# Substitutions in an antibody Fv modelled against an archaeal NUDIX protein

The target was a NUDIX domain-containing protein from a Nanoarchaeota archaeon. Its site spanned strands, helices and loops, with a mixture of charged, aromatic and aliphatic side chains.

Target sequence: MNELVKMKELAGCRIEKDGKTLLLHRIKHNYWELPGGKIDLGETPIQAAIRETKEETGCDVKIIEELKPIIYEFLGKTVKSHQFKARIINGEPRVTEPDVFDDIKYVDIKKEKDIAPNLKVKIK

Starting Fv: VH: EVQLVESGGGLVQPDGSLRLSCAVSGYSNISEMDLNWIRQTPGKGLEWVASVLGEDRKFYNPSVKGRITISRDGSKNTFYLQMNSLRAEDTAVYYCAKSINDILVDFLSVWGQGTLVTVSS VL: DIQLTQSPSSLSASVGDRVTITCRASKSISNRFFDALNWYQQKPGRAPKLLIYAADNLYSGVPSRFSGSGSGTHFTLTISSLQPEDFATYYCQQDYSARDTFGQGTKVEIK

Backbone model:
């Protein structure tokens, strides 16, 4: 089966504190991104957002609000990014994959230049 | 256009030391350049050795950690690979290769010609 | 470390043949925007040359007979009609983590 003809769908969590957003920094690609990732076969966007956040930060989260999905083009493919406002209900944010990410912190996305494309779209 | 030229290879005895150089041309400020050392043996193919990303972040293959140091000298537009306590398994052709320094996309875009290091008793 | 296993290790083919090479990763190398798998061609005595990046994007100047596909842990490089200059060794490489790894290579030889 050829899955490359389908829209790529992503899901991630926006966890905010004092006007800043919890982000992870990718070493090789040099950018900050939300906890999240691809939606696995048979998953809902919410399930993927929660799973990826736990895997990447060590935190359990509760979804507060579904945001409007962001649709954009990247490398000739259409990407749909599902984003959910979420709150940490258990755990402290940490880097769980230190060969992939080298930092995790609350970032002011309005001031940071090196952010993922789905964070560059106007959200305020 | 960016070009990379390795030098400093040669024959060295076990437990010896060698410094490889990667001279950069066609690039104005190597302090911002991501640079990788890749080695190749006839039987094992390509193996990543070390990287320097930005000015401060260095990463090493565990097989060489503690024996090999990557560095750059911006005044000479040159990267170095200092190799100590050399072993027979370090015999290889050593390439320097530039990562594309672009957000979201990474690959080894420019390679030098390689320099041969032979460790023999 | 992320292990990349190529198949086959070598193959013999004739000019004009369709060639398919696979690369399997020991864990998913999909970051959220793309699959972090690149393909290189190497001829004897030369440095590797980039063909495909991010699984399926053709690098500038590479002939269109080369294509890449796959996602997650399973990837393929295809040469639609093999040319004399395509007899070489092909390597996959992941850039998902800071610890780059390469496949063991696939040698494409003249039949």
């Amino acid at each position: 089966m050829n899955e490359l003809v389908k829209m790529k769908e992503l899901a991630g969590c926006r966890i905010e504190k004092d006007g800043k957003t919890l982000l992870l920094h990718r070493i090789k690609h040099n950018y900050w991104e939300l906890p999240g990732g691809k939606i696995d076969l048979g998953e809902t966007p919410i399930q993927a957002a929660i799973r990826e956040t736990k895997e990447e930060t060590g935190c359990d989260v509760k979804i507060i609000e579904e945001l409007k999905p962001i649709i954009y083009e990247f490398l000739g493919k259409t990407v749909k990014s599902h984003q959910f406002k979420a709150r940490i209900i258990n755990g402290e944010p940490r880097v769980t994959e230190p060969d992939v990410f080298d930092d995790i912190k609350y970032v002011d996305i309005k001031k940071e230049k090196d952010i993922a494309p789905n964070l560059k779209v106007k959200i305020k | 256009e960016v070009q990379l030229v390795e030098s400093g290879g040669g024959l060295v005895q076990p437990d010896g030391s060698l410094r490889l150089s990667c001279a950069v041309s066609g690039y104005s400020n190597i302090s911002e350049m991501d640079l990788n050392w890749i080695r190749q043996t006839p039987g094992k193919g390509l193996e990543w050795v070390a990287s320097v990303l930005g000015e401060d972040r260095k990463f090493y293959n565990p097989s060489v950690k503690g024996r090999i140091t990557i560095s750059r000298d911006g005044s000479k537009n040159t990267f170095y690979l200092q190799m100590n306590s050399l072993r027979a398994e370090d015999t290889a052709v050593y390439y320097c290769a530039k990562s594309i320094n672009d957000i979201l996309v990474d690959f080894l875009s420019v390679w030098g010609q390689g320099t041969l290091v032979t460790v023999s008793s | 470390d992320i292990q990349l296993t190529q198949s086959p290790s070598s193959l013999s083919a004739s000019v004009g043949d369709r060639v398919t090479i696979t690369c399997r990763a020991s864990k998913s190398i999909s970051n959220r925007f793309f699959d972090a798998l690149n393909w290189y061609q190497q001829k004897p005595g030369r440095a590797p040359k980039l063909l495909i990046y991010a699984a399926d994007n053709l690098y500038s100047g590479v002939p269109s007979r080369f294509s890449g596909s796959g996602s997650g842990t399973h990837f393929t490089l295809t040469i639609s009609s093999l040319q004399p200059e395509d007899f070489a060794t092909y390597y996959c490489q992941q850039d998902y983590s800071a610890r780059d790894t390469f496949g063991q290579g696939t040698k494409v030889e003249i039949k």

All structures and binding outcomes described here were computed, not measured. Heavy- and light-chain residues carry the prefixes H: and L:, and unprefixed residues belong to the target. Numbering is sequential along each chain and follows no antibody scheme. Each mutant was made from and compared with the current lead, initially the starting Fv.

## 1. H:Phe59, L:Ser30 and L:Asn31

H:phenylalanine 59 to tyrosine in CDR-H2, with L:serine 30 to tryptophan and L:asparagine 31 to aspartate in CDR-L1, improved predicted binding, and this mutant became the current lead.

H:Tyr59 kept the packing against Ile27 and added a hydrogen bond to Asp102, although H:Arg57 lost its salt bridge there. Where serine had touched only Lys38, the broad ring of L:Trp30 also covered Lys8, Leu10 and Val79. L:Asp31 exchanged contact with Arg26 for a hydrogen bond to His29. Any of the three could have contributed.

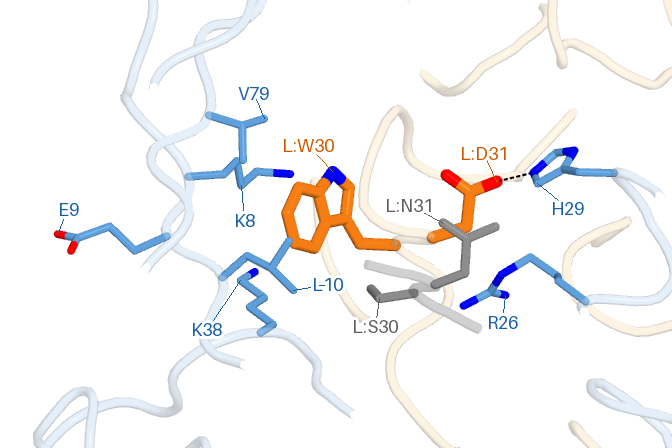
L:serine 30 to tryptophan and L:asparagine 31 to aspartate, with old side chains in gray, new ones in orange, and target residues including Lys8, Leu10, His29 and Lys38 in blue. Throughout, dashed lines are the polar contacts of just the one model drawn; the description keeps to bonds found in a majority of the models.

## 2. L:Asp31 and L:Arg99

Pairing L:aspartate 31 to alanine in CDR-L1 with L:arginine 99 to tyrosine in CDR-L3 left predicted binding essentially unchanged, so the lead was kept.

Alanine gave up the hydrogen bond to His29, and tyrosine lay against Asp99 without arginine's salt bridge. H:Arg57 regained its bridge to Asp102, which may have offset these losses.

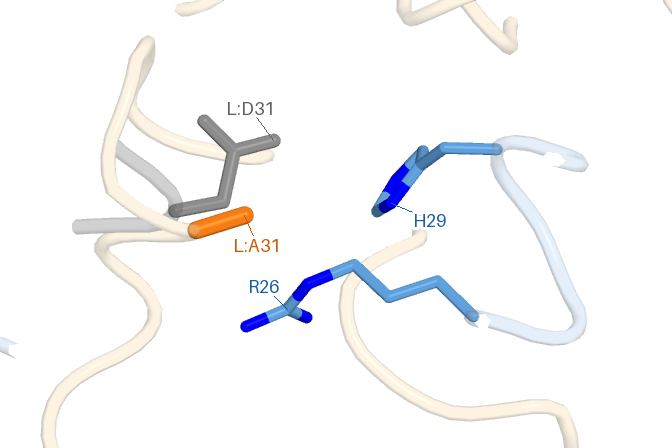
L:aspartate 31 to alanine, shown with Arg26 and His29.

## 3. L:Phe33 and L:Phe34

With L:phenylalanine 33 to tyrosine and L:phenylalanine 34 to leucine, both in CDR-L1, the mutant ranked about level with the lead and was not adopted.

L:Tyr33 preserved the ring contacts with Tyr72, Phe74, Pro117 and Asn118 and added hydrogen bonds to the side chain and backbone of Asn118. L:Leu34 still touched Phe74 but no longer His29. The effects may have been small or may have cancelled.

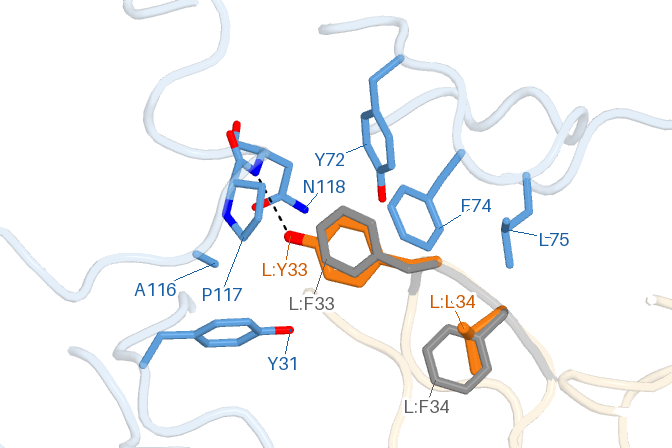
L:phenylalanine 33 to tyrosine and L:phenylalanine 34 to leucine, with Tyr72, Phe74, Pro117 and Asn118.

## 4. H:Asp106 and L:Arg32

After H:aspartate 106 to leucine in CDR-H3 and L:arginine 32 to tyrosine in CDR-L1, predicted affinity fell sharply.

L:Arg32 had formed salt bridges with Glu33 and Glu56 and hydrogen bonds to the backbone of Leu34 and Gly36. Tyrosine touched Leu10 and Gly37 and hydrogen-bonded to Asn118, but a neutral ring could not reproduce that charged network. H:Leu106 touched Lys28 without the former salt bridge. Lost charge pairing probably mattered, though the two substitutions were not separated.

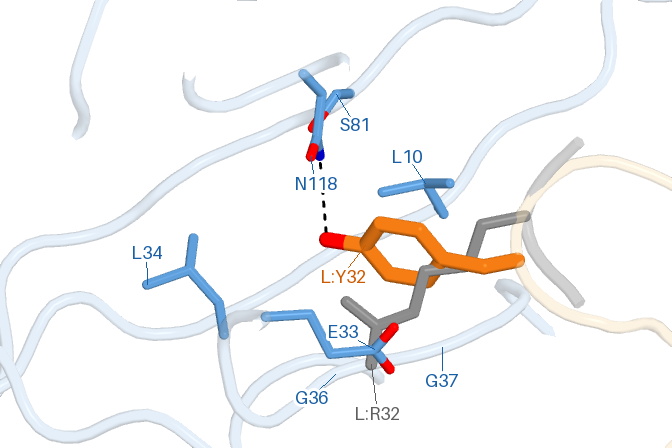
L:arginine 32 to tyrosine, with Leu10, Glu33, Leu34, Gly36 and Asn118.

## 5. L:Tyr96 and L:Ser97

The CDR-L3 pair L:tyrosine 96 to leucine and L:serine 97 to asparagine was strongly disfavored by the calculation.

The tyrosine had rested on Val100, which leucine only grazed. L:Asn97 kept the contact with Asp99 and reached Val100, while H:Arg57 lost its hydrogen bond to the Ile27 backbone. The aromatic ring may have helped seat the loop, but the asparagine could also have been costly.

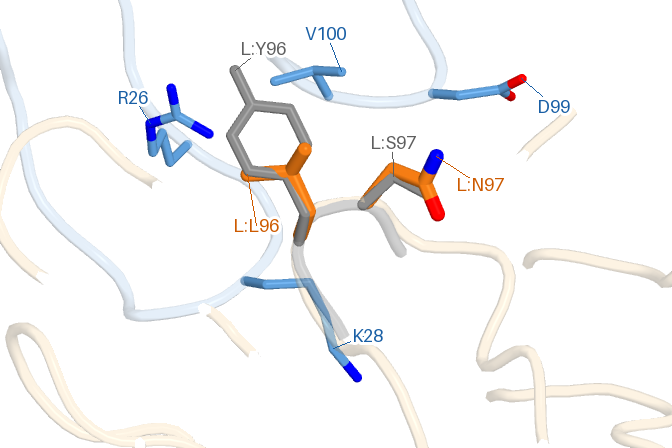
L:tyrosine 96 to leucine and L:serine 97 to asparagine, with Arg26, Lys28, Asp99 and Val100.

## 6. L:Phe33

On its own, L:phenylalanine 33 to aspartate reduced predicted binding.

Aspartate stayed against Tyr72 and Phe74 and hydrogen-bonded to Tyr72, but it no longer reached Pro117 or Asn118. Nearby, L:Trp30 lost contact with Leu10 and Val79. Placing a carboxylate among aromatic rings tends to strip it of water, a cost the new hydrogen bond probably did not repay.

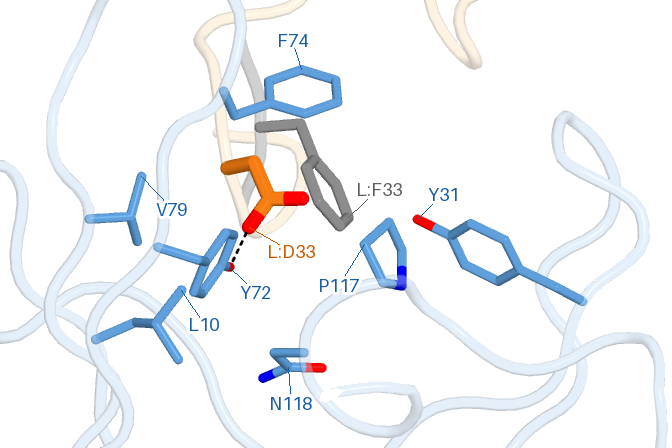
L:phenylalanine 33 to aspartate, with Tyr72, Phe74, Pro117 and Asn118.

## 7. H:Val105

The mutant carrying H:valine 105 to leucine in CDR-H3 ranked higher and became the current lead.

Valine had packed against Phe74, whereas the longer leucine only brushed Leu75. The gain belonged to this substitution alone, but the contacts did not explain it.

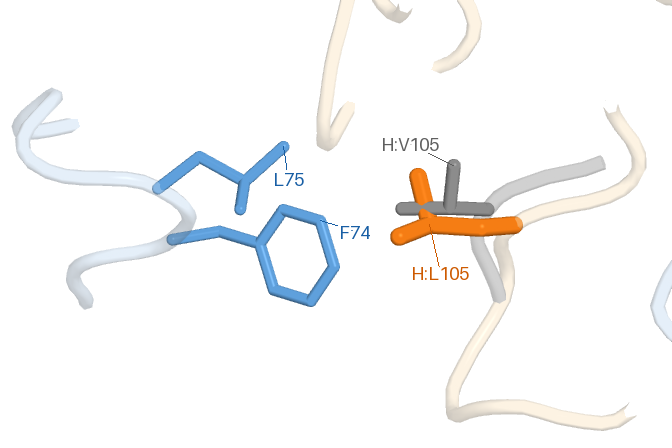
H:valine 105 to leucine, shown with Phe74 and Leu75.

## 8. L:Phe33

L:phenylalanine 33 to tyrosine, now made alone on the new lead, underperformed in silico.

The tyrosine again hydrogen-bonded to Asn118, but this time it lost the packing against Pro117. Neither here nor in mutant 3, which was level with its lead, did the extra hydrogen bonds come with a gain. This suggested that the largely nonpolar patch had little use for a hydroxyl.

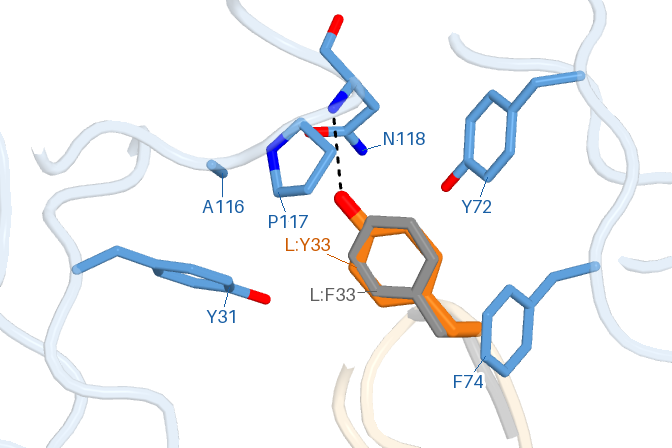
L:phenylalanine 33 to tyrosine, with Tyr72, Phe74, Pro117 and Asn118.

## 9. L:Trp30, L:Ser97 and L:Asp100

This mutant combined L:tryptophan 30 to glutamine in CDR-L1 with L:serine 97 to tyrosine and L:aspartate 100 to leucine in CDR-L3. It ranked far lower.

Glutamine hydrogen-bonded to Lys38 but gave up Lys8, Leu10 and Val79. L:Leu100 could not keep the salt bridge to Lys28, and the bridge from L:Lys27 to Glu97 also disappeared. L:Tyr97 added contact with Val100. Lost packing and lost charge pairs were both plausible causes.

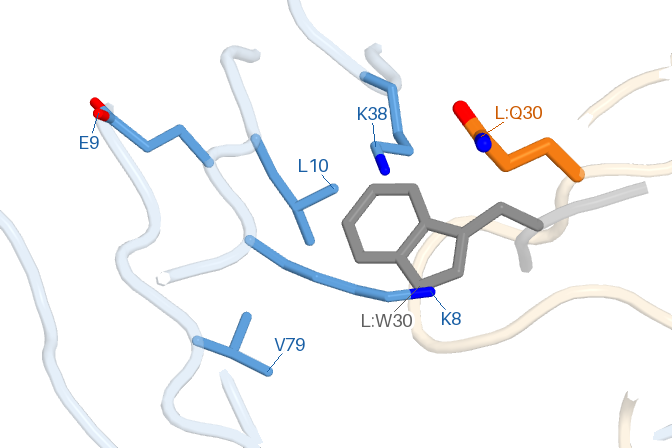
L:tryptophan 30 to glutamine, with Lys8, Leu10, Lys38 and Val79.

## 10. H:Leu104 and L:Ser97

When H:leucine 104 to alanine in CDR-H3 was joined by L:serine 97 to aspartate in CDR-L3, predicted binding was greatly reduced.

Alanine retained the main-chain hydrogen bond to His29 and the contact with Phe74, but lost leucine's packing against His29 and Tyr31. L:Asp97 put a negative charge close to Asp99. The thinner packing, the likely repulsion or both could have been responsible.

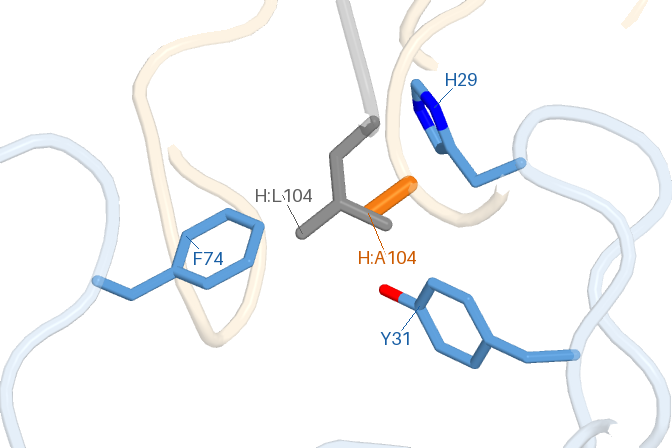
H:leucine 104 to alanine, with His29, Tyr31 and Phe74.

## 11. L:Arg32, L:Ala98 and L:Arg99

L:arginine 32 to glycine in CDR-L1 came with L:alanine 98 to threonine and L:arginine 99 to tryptophan in CDR-L3, and predicted affinity fell steeply.

Glycine kept only the main-chain hydrogen bond to Tyr72, losing the whole network around Glu33 and Glu56. L:Thr98 held on to the Asp99 backbone but left Ile27, and L:Trp99 touched Asp99 without a salt bridge. Mutant 2 had lost that same bridge at no net cost, which made L:Arg32 the likelier source of the damage without isolating it.

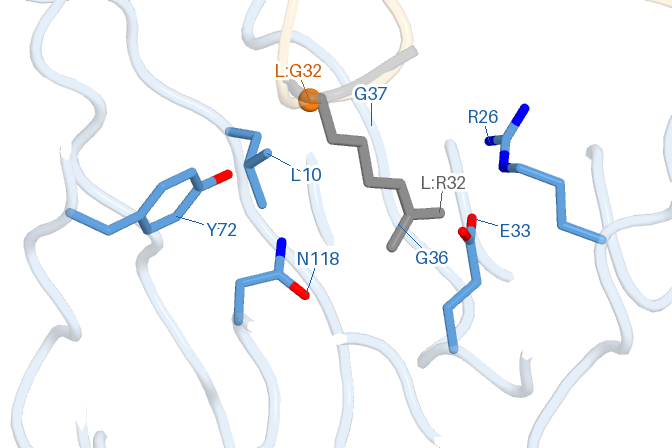
L:arginine 32 to glycine, with Leu10, Glu33, Gly36 and Tyr72.

## 12. L:Trp30

The single CDR-L1 substitution L:tryptophan 30 to isoleucine was heavily disfavored by the calculation.

Of Lys8, Leu10, Lys38 and Val79, isoleucine reached only Lys38. Its neighbors shifted too, with L:Arg32 losing its hydrogen bond to Tyr72 and L:Phe33 its contact with Asn118. Hydrophobicity alone was apparently insufficient, since isoleucine, like serine and glutamine, lacked the breadth to span this strand surface.

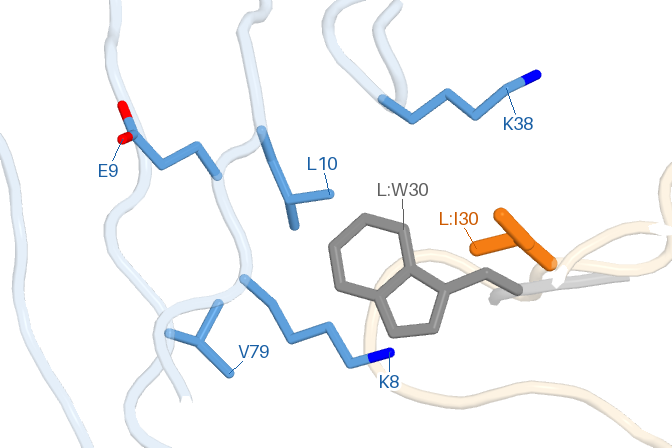
L:tryptophan 30 to isoleucine, with Lys8, Leu10, Lys38 and Val79.

## 13. L:Asp35 and L:Asp100

Together, L:aspartate 35 to glycine in CDR-L1 and L:aspartate 100 to threonine in CDR-L3 underperformed in silico by a wide margin.

The aspartates had formed salt bridges with Lys8 and Lys28, respectively, and neither replacement made a lasting target contact. L:Trp30 also came away from Lys8 and Leu10. Besides removing a charge, the flexible glycine may have loosened CDR-L1.

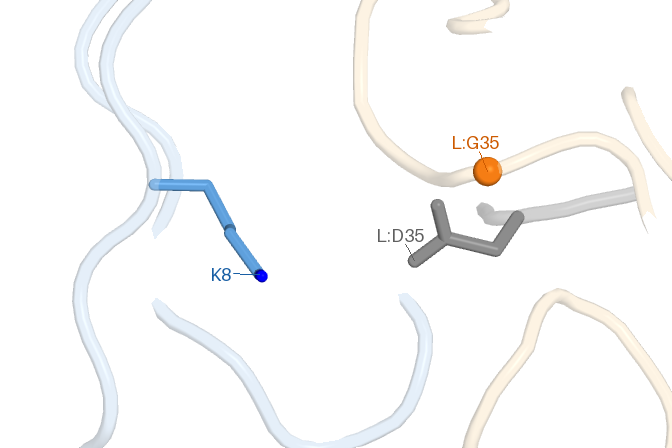
L:aspartate 35 to glycine, shown with Lys8.

## 14. H:Leu104

With H:leucine 104 to phenylalanine in CDR-H3, predicted affinity fell.

The ring kept leucine's contacts with His29, Tyr31 and Phe74 and extended to Pro117, but neighboring H:Ile103 lost contact with Phe74. The contacts offered no clear cause, although the bulkier, flatter side chain may have fitted less comfortably.

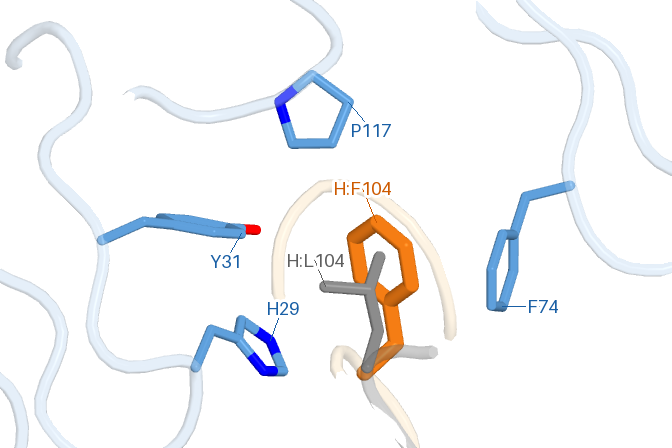
H:leucine 104 to phenylalanine, with His29, Tyr31, Phe74 and Pro117.

## 15. L:Phe33

L:phenylalanine 33 to aspartate was repeated on the lead containing H:Leu105, and the mutant ranked much lower.

As in mutant 6, aspartate gained a hydrogen bond to Tyr72 while losing Pro117 and Asn118, and L:Trp30 slipped off Val79. The penalty was larger here, but both results suggested that this patch preferred a nonpolar ring to a short, charged group.

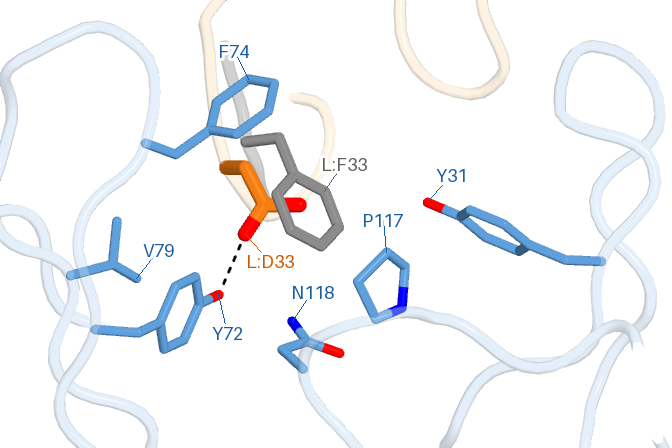
L:phenylalanine 33 to aspartate, with Tyr72, Phe74, Val79, Pro117 and Asn118.

## 16. H:Asp106 and L:Phe34

The mutant with H:aspartate 106 to asparagine in CDR-H3 and L:phenylalanine 34 to alanine in CDR-L1 outperformed the current lead in silico and replaced it.

H:Asn106 stayed against Lys28 and added a hydrogen bond to its backbone, perhaps because an amide can donate where a carboxylate cannot. L:Ala34 lost His29 but still touched Phe74. H:Leu105 now met Phe74 as H:Ile103 left it, and L:Phe33 reached Ile123. Removing the ring may have let these neighbors settle, but neither substitution was tested alone.

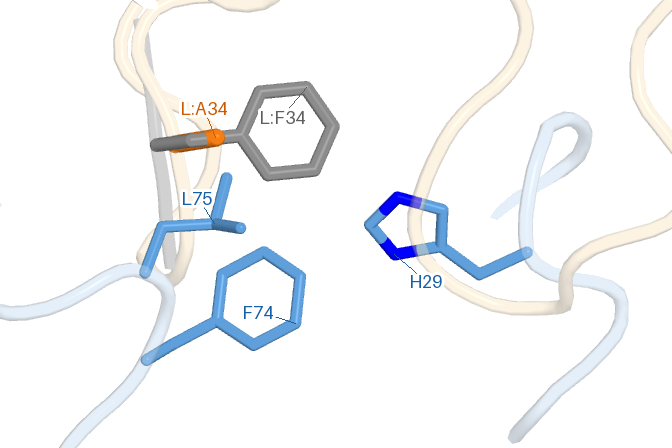
L:phenylalanine 34 to alanine, with His29, Phe74 and Leu75.

## 17. L:Asp56, L:Tyr96 and L:Arg99

Combining L:aspartate 56 to glutamine in CDR-L2 with L:tyrosine 96 to valine and L:arginine 99 to tyrosine in CDR-L3 severely reduced predicted binding.

The salt bridges from L:Asp56 to Lys77 and from L:Arg99 to Asp99 were lost, and valine scarcely reached Val100. H:Leu104 also lost its hold on His29 and Tyr31. The result echoed mutant 5, which likewise removed the L:Tyr96 ring, though the lost charges may have shared the blame.

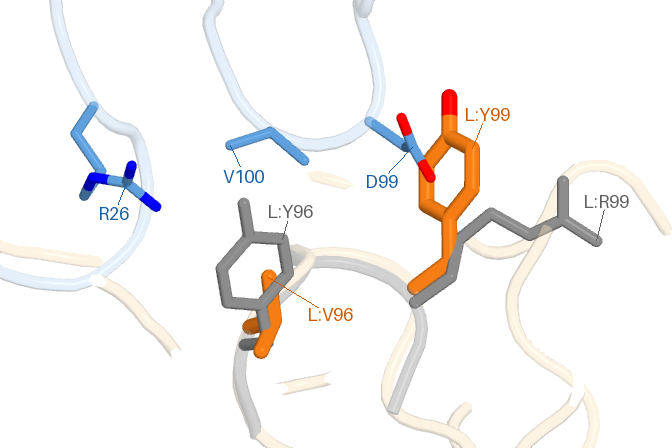
L:tyrosine 96 to valine and L:arginine 99 to tyrosine, with Arg26, Asp99 and Val100.

## The final design and what the predictions favored

Mutant 16 was the best overall, ranking far higher than the starting Fv with a confidently predicted interface. It carried H:Tyr59, L:Trp30 and L:Asp31 from mutant 1, H:Leu105 from mutant 7, and its own H:Asn106 and L:Ala34.

Final Fv: VH: EVQLVESGGGLVQPDGSLRLSCAVSGYSNISEMDLNWIRQTPGKGLEWVASVLGEDRKYYNPSVKGRITISRDGSKNTFYLQMNSLRAEDTAVYYCAKSINDILLNFLSVWGQGTLVTVSS VL: DIQLTQSPSSLSASVGDRVTITCRASKSIWDRFADALNWYQQKPGRAPKLLIYAADNLYSGVPSRFSGSGSGTHFTLTISSLQPEDFATYYCQQDYSARDTFGQGTKVEIK

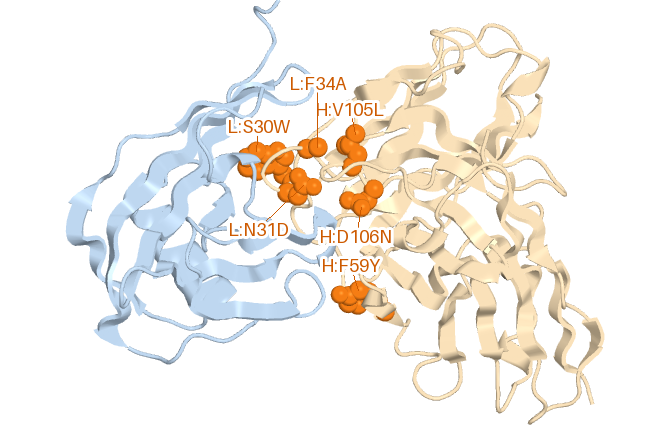
The whole final complex, with the target in pale blue, the binder in pale orange and the side chains that differ from the start as orange spheres.

CDR-L1 carried much of the modelled interface. Single substitutions gave the firmest evidence, favoring the broad ring of L:Trp30 over Lys8, Leu10, Lys38 and Val79, and the nonpolar ring of L:Phe33 against Tyr72, Phe74 and Pro117. In CDR-H3 they favored the medium-sized aliphatic side chains of H:Leu104 and H:Leu105, near Phe74.

Less directly, combined substitutions supported a positive L:Arg32 facing Glu33 and Glu56, an aromatic L:Tyr96 on Val100, and the acidic L:Asp35, L:Asp56 and L:Asp100 opposite Lys8, Lys77 and Lys28. Hydrogen bonding from H:Tyr59 and H:Asn106, and a small L:Ala34, belonged to favored combinations.

The predictions argued against shrinking L:Trp30, placing a charge or hydroxyl at L:Phe33, enlarging H:Leu104 to a ring, or stripping several salt bridges at once. Every mutant that replaced L:Ser97 also ranked far lower, though always alongside other changes. Overall, the calculation favored keeping well-fitted nonpolar packing and complementary charges over trading them for an extra hydrogen bond.